The target was a transcriptional regulator from Cupriavidus.

Target sequence: MKLAEYLESTKTSQAAFAKGLGVSQGLVYQWIAGKRPVSAEQCPLIERLTDGAVTCEELNDKVDWAFVRGSGDRAAV

Starting nanobody, numbered sequentially like the target: QVQLVESGGGLVQAGGSLKVSCAASGRDDHLFVMAWFRQAPGKEREFVSGISLNGRAHYADSVKGRFTISRDNTKNTVSLQMDSLKPEDTAVYYCAASDRFLLYDYAARNFAYWGQGTQVTVSS

Predicted starting complex, target first:
Amino acid sequence: MKLAEYLESTKTSQAAFAKGLGVSQGLVYQWIAGKRPVSAEQCPLIERLTDGAVTCEELNDKVDWAFVRGSGDRAAV
Amino acid sequence: QVQLVESGGGLVQAGGSLKVSCAASGRDDHLFVMAWFRQAPGKEREFVSGISLNGRAHYADSVKGRFTISRDNTKNTVSLQMDSLKPEDTAVYYCAASDRFLLYDYAARNFAYWGQGTQVTVSS
């Protein structure tokens, strides 16, 4: 699900989510508003912390996540 | 800012069951992890079970298969159903909560909020 949908479904404010991650509330607002993409480094963290409810693909559409997810299976990594 | 109040402790015979509950109150809107710890006399406080906001549960090896943690996010409560109780389960059981996400590090230092504890006594 999208990050905004996750926050709504869990009744989590943007401020509480920011506190839970240790980031500013303004950064979370920018993510939800589409003003700033979630960094490639934070996408896997958020996916993991939400137990897969919010995926890297839903957080950032600029990274080839299919390639990244397959890297552990490739001998040439 | 968050107050945790345990209930449901008591005396039970070995092999019996008991359910402890914890209610969170206060102005903090979100507890991303809730957990149970326990402390027997002369021992360090130890992790028993934790549950994420999404319902993912984790258990100490000593209680796996016997204890079940559950969470009601609408009531801000966490419960621990304890079955097949043994005398070694005798302890004060503490509710704990974090307003931070935790990645499998359920050490007591990572929990900001603690209840006063409820006594669980398992007689042989």
């Amino acid at each position: 699900m999208k990050l905004a949908e996750y926050l709504e479904s869990t009744k989590t404010s943007q401020a509480a989510f920011a506190k839970g991650l240790g980031v500013s509330q303004g950064l979370v607002y920018q993510w939800i508003a589409g003003k700033r993409p979630v960094s490639a480094e934070q996408c896997p963290l958020i996916e993991r912390l939400t137990d897969g409810a919010v995926t890297c693909e839903e957080l950032n559409d600029k990274v080839d996540w299919a390639f990244v997810r397959g890297s552990g299976d490739r001998a040439a990594v | 800012q968050v107050q945790l109040v345990e209930s449901g402790g008591g005396l039970v015979q070995a092999g019996g069951s008991l359910k402890v509950s914890c209610a969170a109150s206060g102005r903090d809107d979100h507890l991303f992890v809730m957990a149970w710890f326990r402390q027997a006399p002369g021992k360090e406080r130890e992790f028993v079970s934790g549950i994420s906001l999404n319902g993912r549960a984790h258990y100490a090896d000593s209680v796996k298969g016997r204890f079940t943690i559950s969470r009601d996010n609408t009531k801000n409560t966490v419960s621990l159903q304890m079955d097949s109780l043994k005398p070694e389960d005798t302890a004060v059981y503490y509710c704990a909560a974090s307003d931070r996400f935790l990645l499998y590090d359920y050490a007591a230092r990572n929990f900001a909020y603690w209840g006063q504890g409820t006594q669980v006594t398992v007689s042989s």

All structures here were computed, and every binding outcome was estimated from those models rather than measured.

## Mutant 1: N54V

Carrying N54V, the binder was predicted to bind worse than the incumbent, which was the starting design. In CDR2, N54 had hydrogen-bonded to the target's Y6, D51 and T50 backbone. Valine cannot make those bonds, and its branched shape may have fitted poorly, but the mutant could not be placed reliably enough to tell.

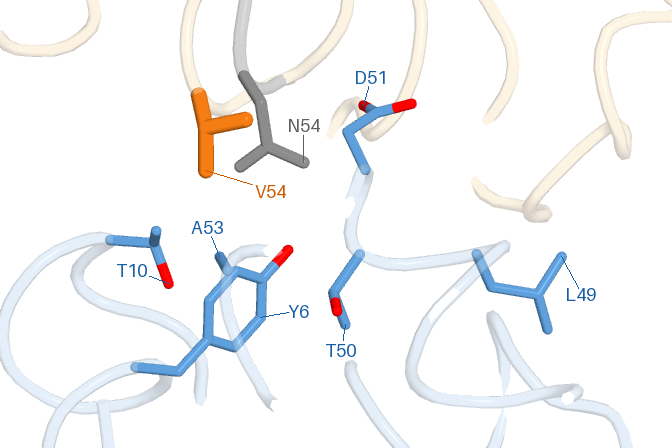
N54V near the target's Y6, T50 and D51, with the old side chain gray, the new one orange and target residues blue. Each close-up shows one of several predicted models, with close polar atoms joined by dashes; only those that persist from model to model count as bonds in the text.

## Mutant 2: R56N

With R56N present, the binder's modelled hold stayed about the same. R56, also in CDR2, had packed against the target's D51 and formed a salt bridge with it, whereas the shorter, neutral asparagine only grazed D51. The bridge apparently contributed little, and the incumbent was retained.

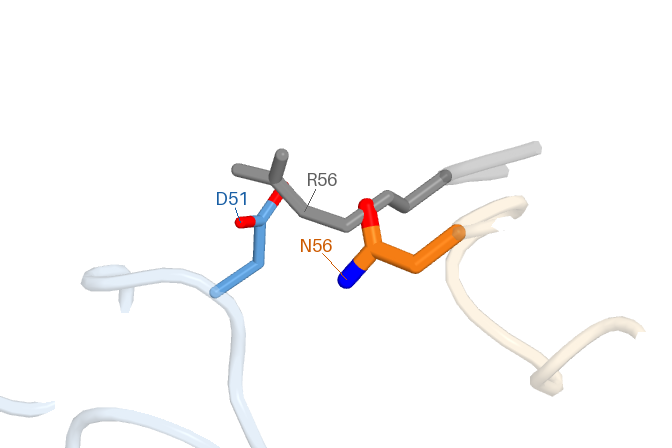
R56N beside the target's D51.

## Mutant 3: N54M

What N54M produced was tighter predicted binding. Methionine gave up asparagine's hydrogen bonds and instead packed against the target's Y6, D51 and A53. Given the valine result, hydrophobicity alone seemed insufficient; a longer, flexible chain probably followed this surface better. This mutant became the incumbent.

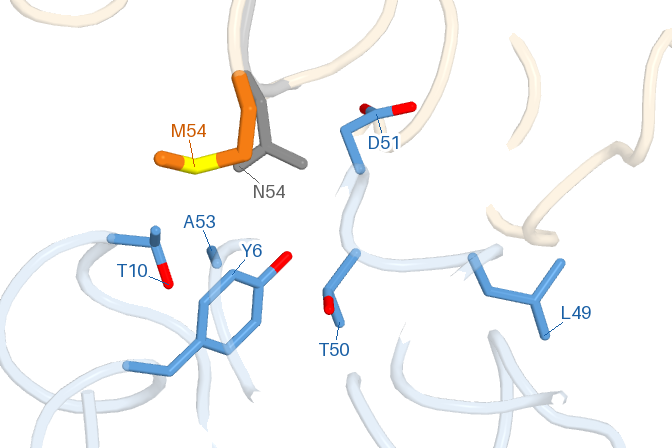
N54M among the target's Y6, D51 and A53.

## Mutant 4: L53V

Carrying L53V, the binder was expected to bind far worse than the incumbent. The CDR2 leucine had rested on the target's T10, and with valine no dependable complex emerged. Both side chains are hydrophobic, so leucine's extra reach may have mattered.

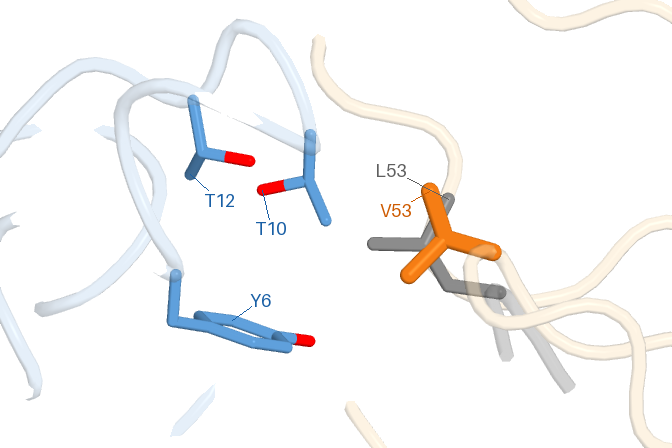
L53V near the target's Y6, T10 and T12.

## Mutant 5: H30K

Once H30K was introduced, the computed hold tightened. In CDR1, histidine had packed on the target's T12 and hydrogen-bonded to it. Lysine kept the packing and bonded instead to the backbone of the target's T10 and K11, where carbonyl oxygens would suit its positively charged tip. The new incumbent carried N54M and H30K.

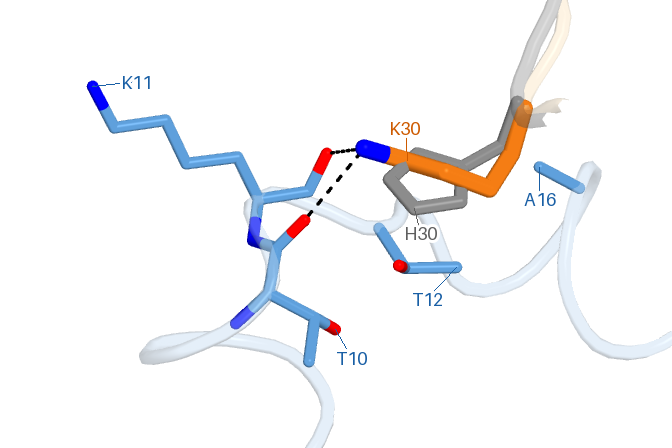
H30K beside the target's T10, K11 and T12.

## Mutant 6: K30E

K30E produced weaker predicted binding. Glutamate, which cannot donate hydrogen bonds to carbonyls, lost lysine's contacts with the target's T10, K11 and T12 and formed a salt bridge with the target's K19. The binder's D29 gained contacts with target residues S13 and A16, and its M54 with A53, but these gains apparently did not compensate.

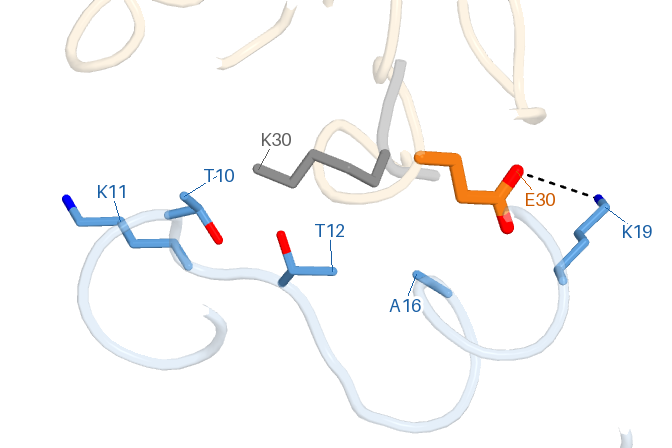
K30E with the target's T10, K11, T12 and K19.

## Mutant 7: M54W

Carrying M54W, the binder fared far worse than the incumbent in predicted binding. Methionine had lain against the target's Y6 and D51, while the tryptophan mutant's position was uncertain. A large, rigid ring may have been too much for a site that seemed to prefer slender, unbranched side chains.

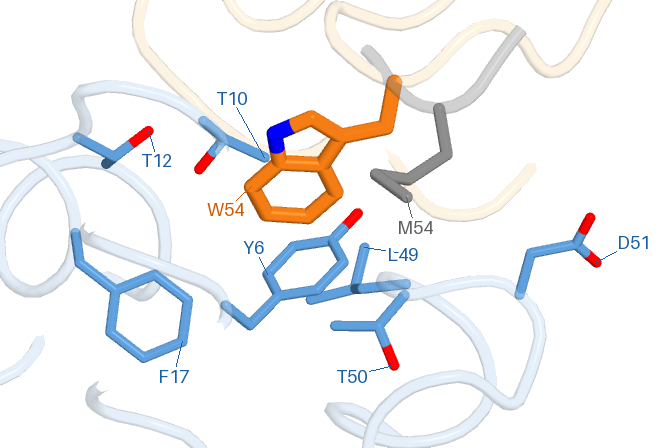
M54W near the target's Y6, T50 and D51.

## Mutant 8: R100Y

With R100Y in place, the modelled hold loosened greatly. In CDR3, arginine had hydrogen-bonded to the backbone of the target's K19 and packed against G20. No trustworthy arrangement was found with tyrosine. These target residues lie at a helix end, where exposed carbonyls plausibly favored a flexible, positive donor over an aromatic ring.

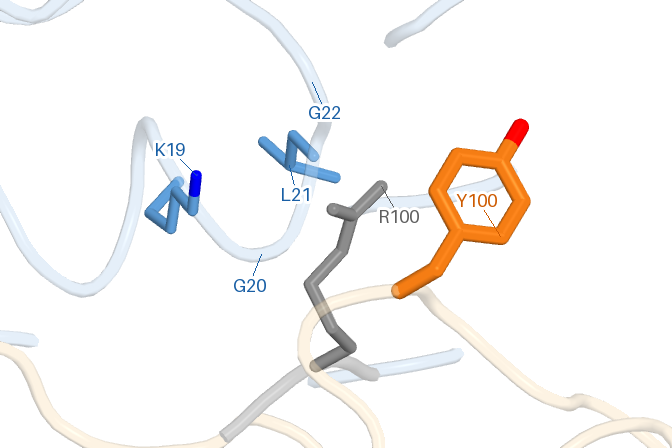
R100Y beside the target's K19 and G20.

## Mutant 9: R100S

What R100S produced was also much weaker predicted binding. Serine lost the bond to the target's K19 backbone and scarcely reached G20. Farther away, the binder's M54 lost its packing on the target's D51, and R56 lost its salt bridge. Neither a large nor a small neutral residue had replaced arginine, suggesting that its reach and charge helped seat the binder.

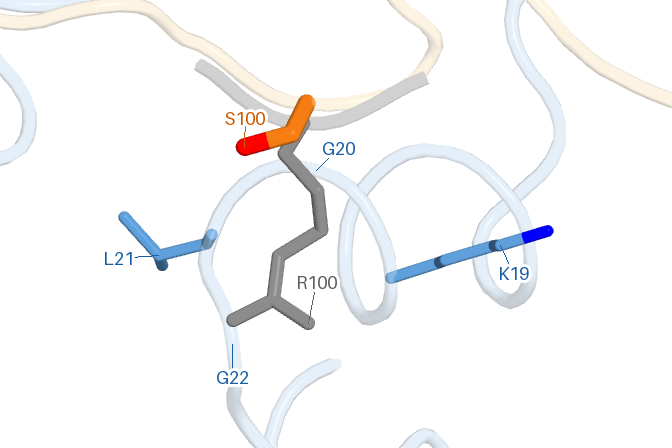
R100S beside the target's K19 and G20.

## Mutant 10: Y113D

Carrying Y113D, the binder was predicted to bind far worse than the incumbent. This CDR3 tyrosine had made no consistent contact with the target, yet the mutant could not be positioned with confidence. The contacts did not explain the result, although tyrosine may have supported the loop's shape.

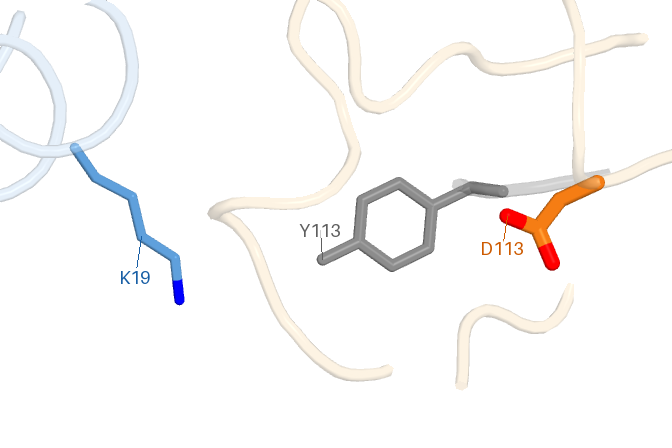
Y113D shown with the target's K19.

## Mutant 11: L53S

When L53S was present, the computed hold loosened sharply. Leucine's packing on the target's T10 vanished, and serine found no lasting partner. The binder also lost hydrogen bonds from K30 to the target's K11 backbone and from S52 to the target's D51. As with valine, a shorter side chain seemed unable to brace this region.

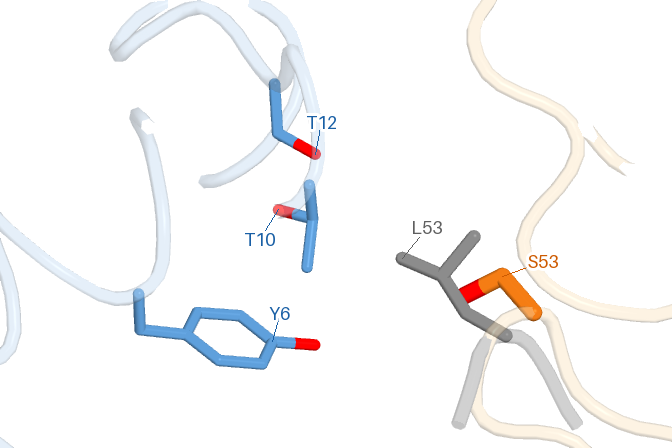
L53S near the target's Y6, T10 and T12.

## Mutant 12: L53D

L53D led to weaker predicted binding. Aspartate traded the packing on the target's T10 for a hydrogen bond to Y6, but brought its negative charge close to the target's D51. The binder's K30 again lost its bond to the K11 backbone. The new bond may explain why the decline was milder than with valine or serine, despite the likely repulsion.

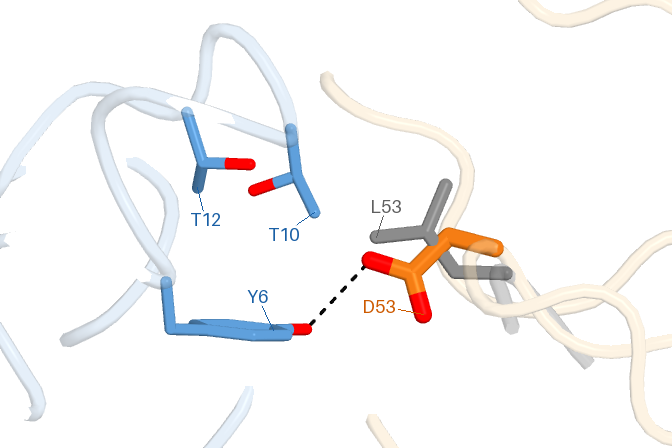
L53D with the target's Y6, T10 and T12.

## Mutant 13: F101L

Carrying F101L, the binder was expected to bind worse than the incumbent. The CDR3 phenylalanine had packed against the target's F17, G20, L21 and L49. Leucine preserved the backbone-to-backbone hydrogen bond with G20 but packed on L45, R48 and L49.

Other binder residues rearranged their contacts: F32 gained the target's F17 and L49, and S52 packed on D51, while R100 lost its packing on G20 and L103 lost R48 and L49. The broad aromatic ring probably filled this hydrophobic patch better.

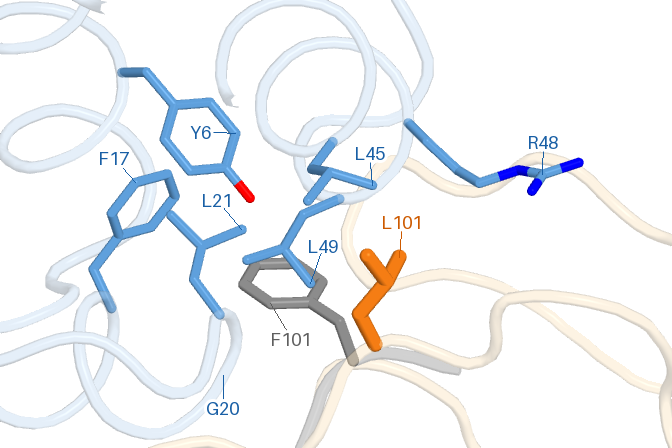
F101L among the target's F17, G20, L21, L45, R48 and L49.

## Mutant 14: L103R

With L103R present, the modelled hold tightened. In CDR3, leucine had packed on the target's R48 and L49. Arginine packed on L45 and L49 and hydrogen-bonded to the target's L21 backbone, while its own backbone bonded to R48. Its long hydrocarbon stem probably preserved nonpolar contact while its tip added a polar anchor. L103R joined N54M and H30K in the incumbent.

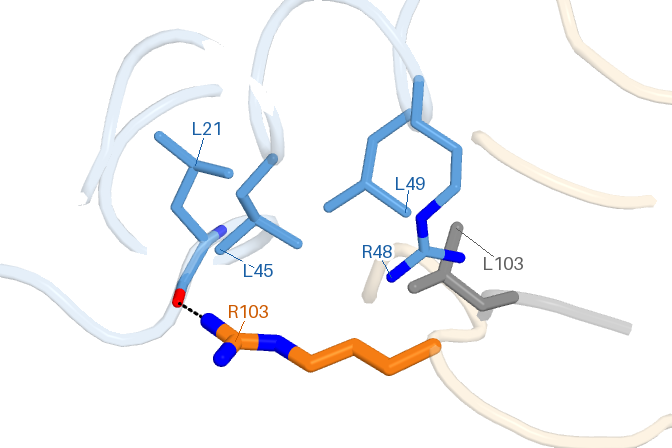
L103R among the target's L21, L45, R48 and L49.

## Mutant 15: F32G

What F32G produced was far weaker predicted binding. The CDR1 phenylalanine had covered the target's T12, A16 and G20, and without it the binder had no well-defined placement. Small target residues leave room for a large ring, so glycine probably left a gap and may also have loosened the loop.

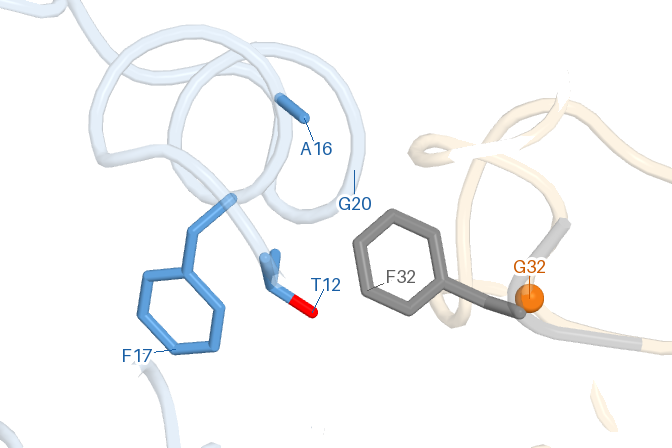
F32G, with the mutant laid onto the earlier design's pose, beside the target's T12, A16 and G20.

## Mutant 16: K30D

Carrying K30D, the binder was predicted to bind far worse than the incumbent. Lysine had bonded to the target's T10 backbone and packed on T12, whereas aspartate merely brushed A16 and K19. As with glutamate, the binder's D29 gained contacts with the target's S13 and A16. Aspartate, however, made no salt bridge to K19, which may explain its larger decline.

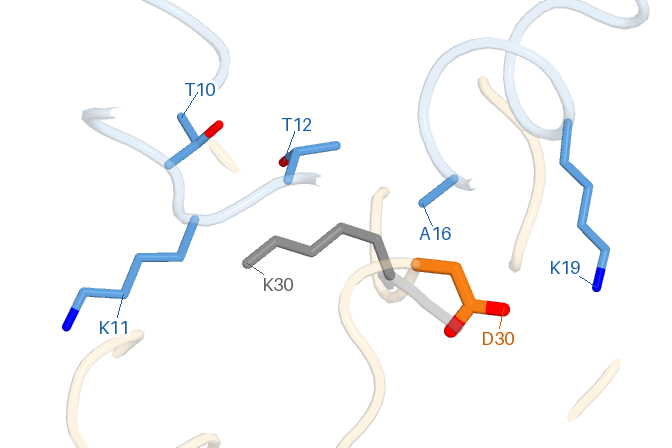
K30D with the target's T10, T12, A16 and K19.

## What the predictions favored

The best design combined H30K, N54M and L103R. Its modelled interface was well defined, and its predicted binding was far better than that of the starting design.

Final sequence: QVQLVESGGGLVQAGGSLKVSCAASGRDDKLFVMAWFRQAPGKEREFVSGISLMGRAHYADSVKGRFTISRDNTKNTVSLQMDSLKPEDTAVYYCAASDRFLRYDYAARNFAYWGQGTQVTVSS

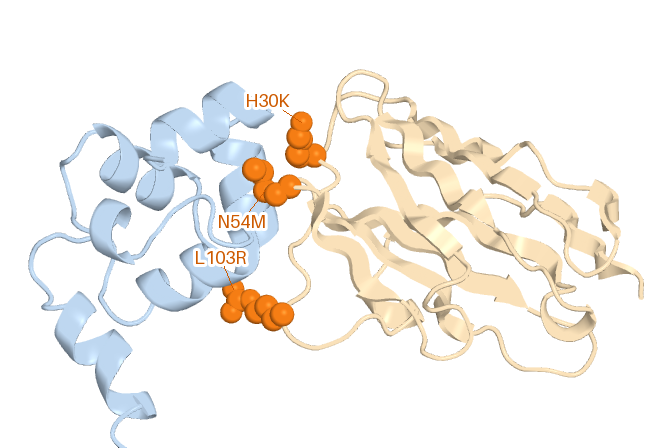
The whole final complex, with the target pale blue, the binder pale orange and the side chains that differ from the start as orange spheres.

The predictions favored aromatic side chains at binder positions 32 and 101, covering the target's surface from T12 to L21 and across to L49. They favored long, positive hydrogen-bond donors at positions 30, 100 and 103, reaching the target's backbone at T10, K19 and L21, respectively. In CDR2, they preferred leucine at 53 against the target's T10 and flexible methionine at 54 against Y6, D51 and A53. The binder's S52 and D99 contacted the target's D51 and K19 but were never varied, and the salt bridge from binder position 56 appeared dispensable.

The models argued against acidic residues at binder positions 30, 53 and 113, smaller side chains at 32, 53 and 101, valine or tryptophan at 54, and tyrosine or serine at 100. Overall, they favored close packing joined to hydrogen bonds with the target's backbone.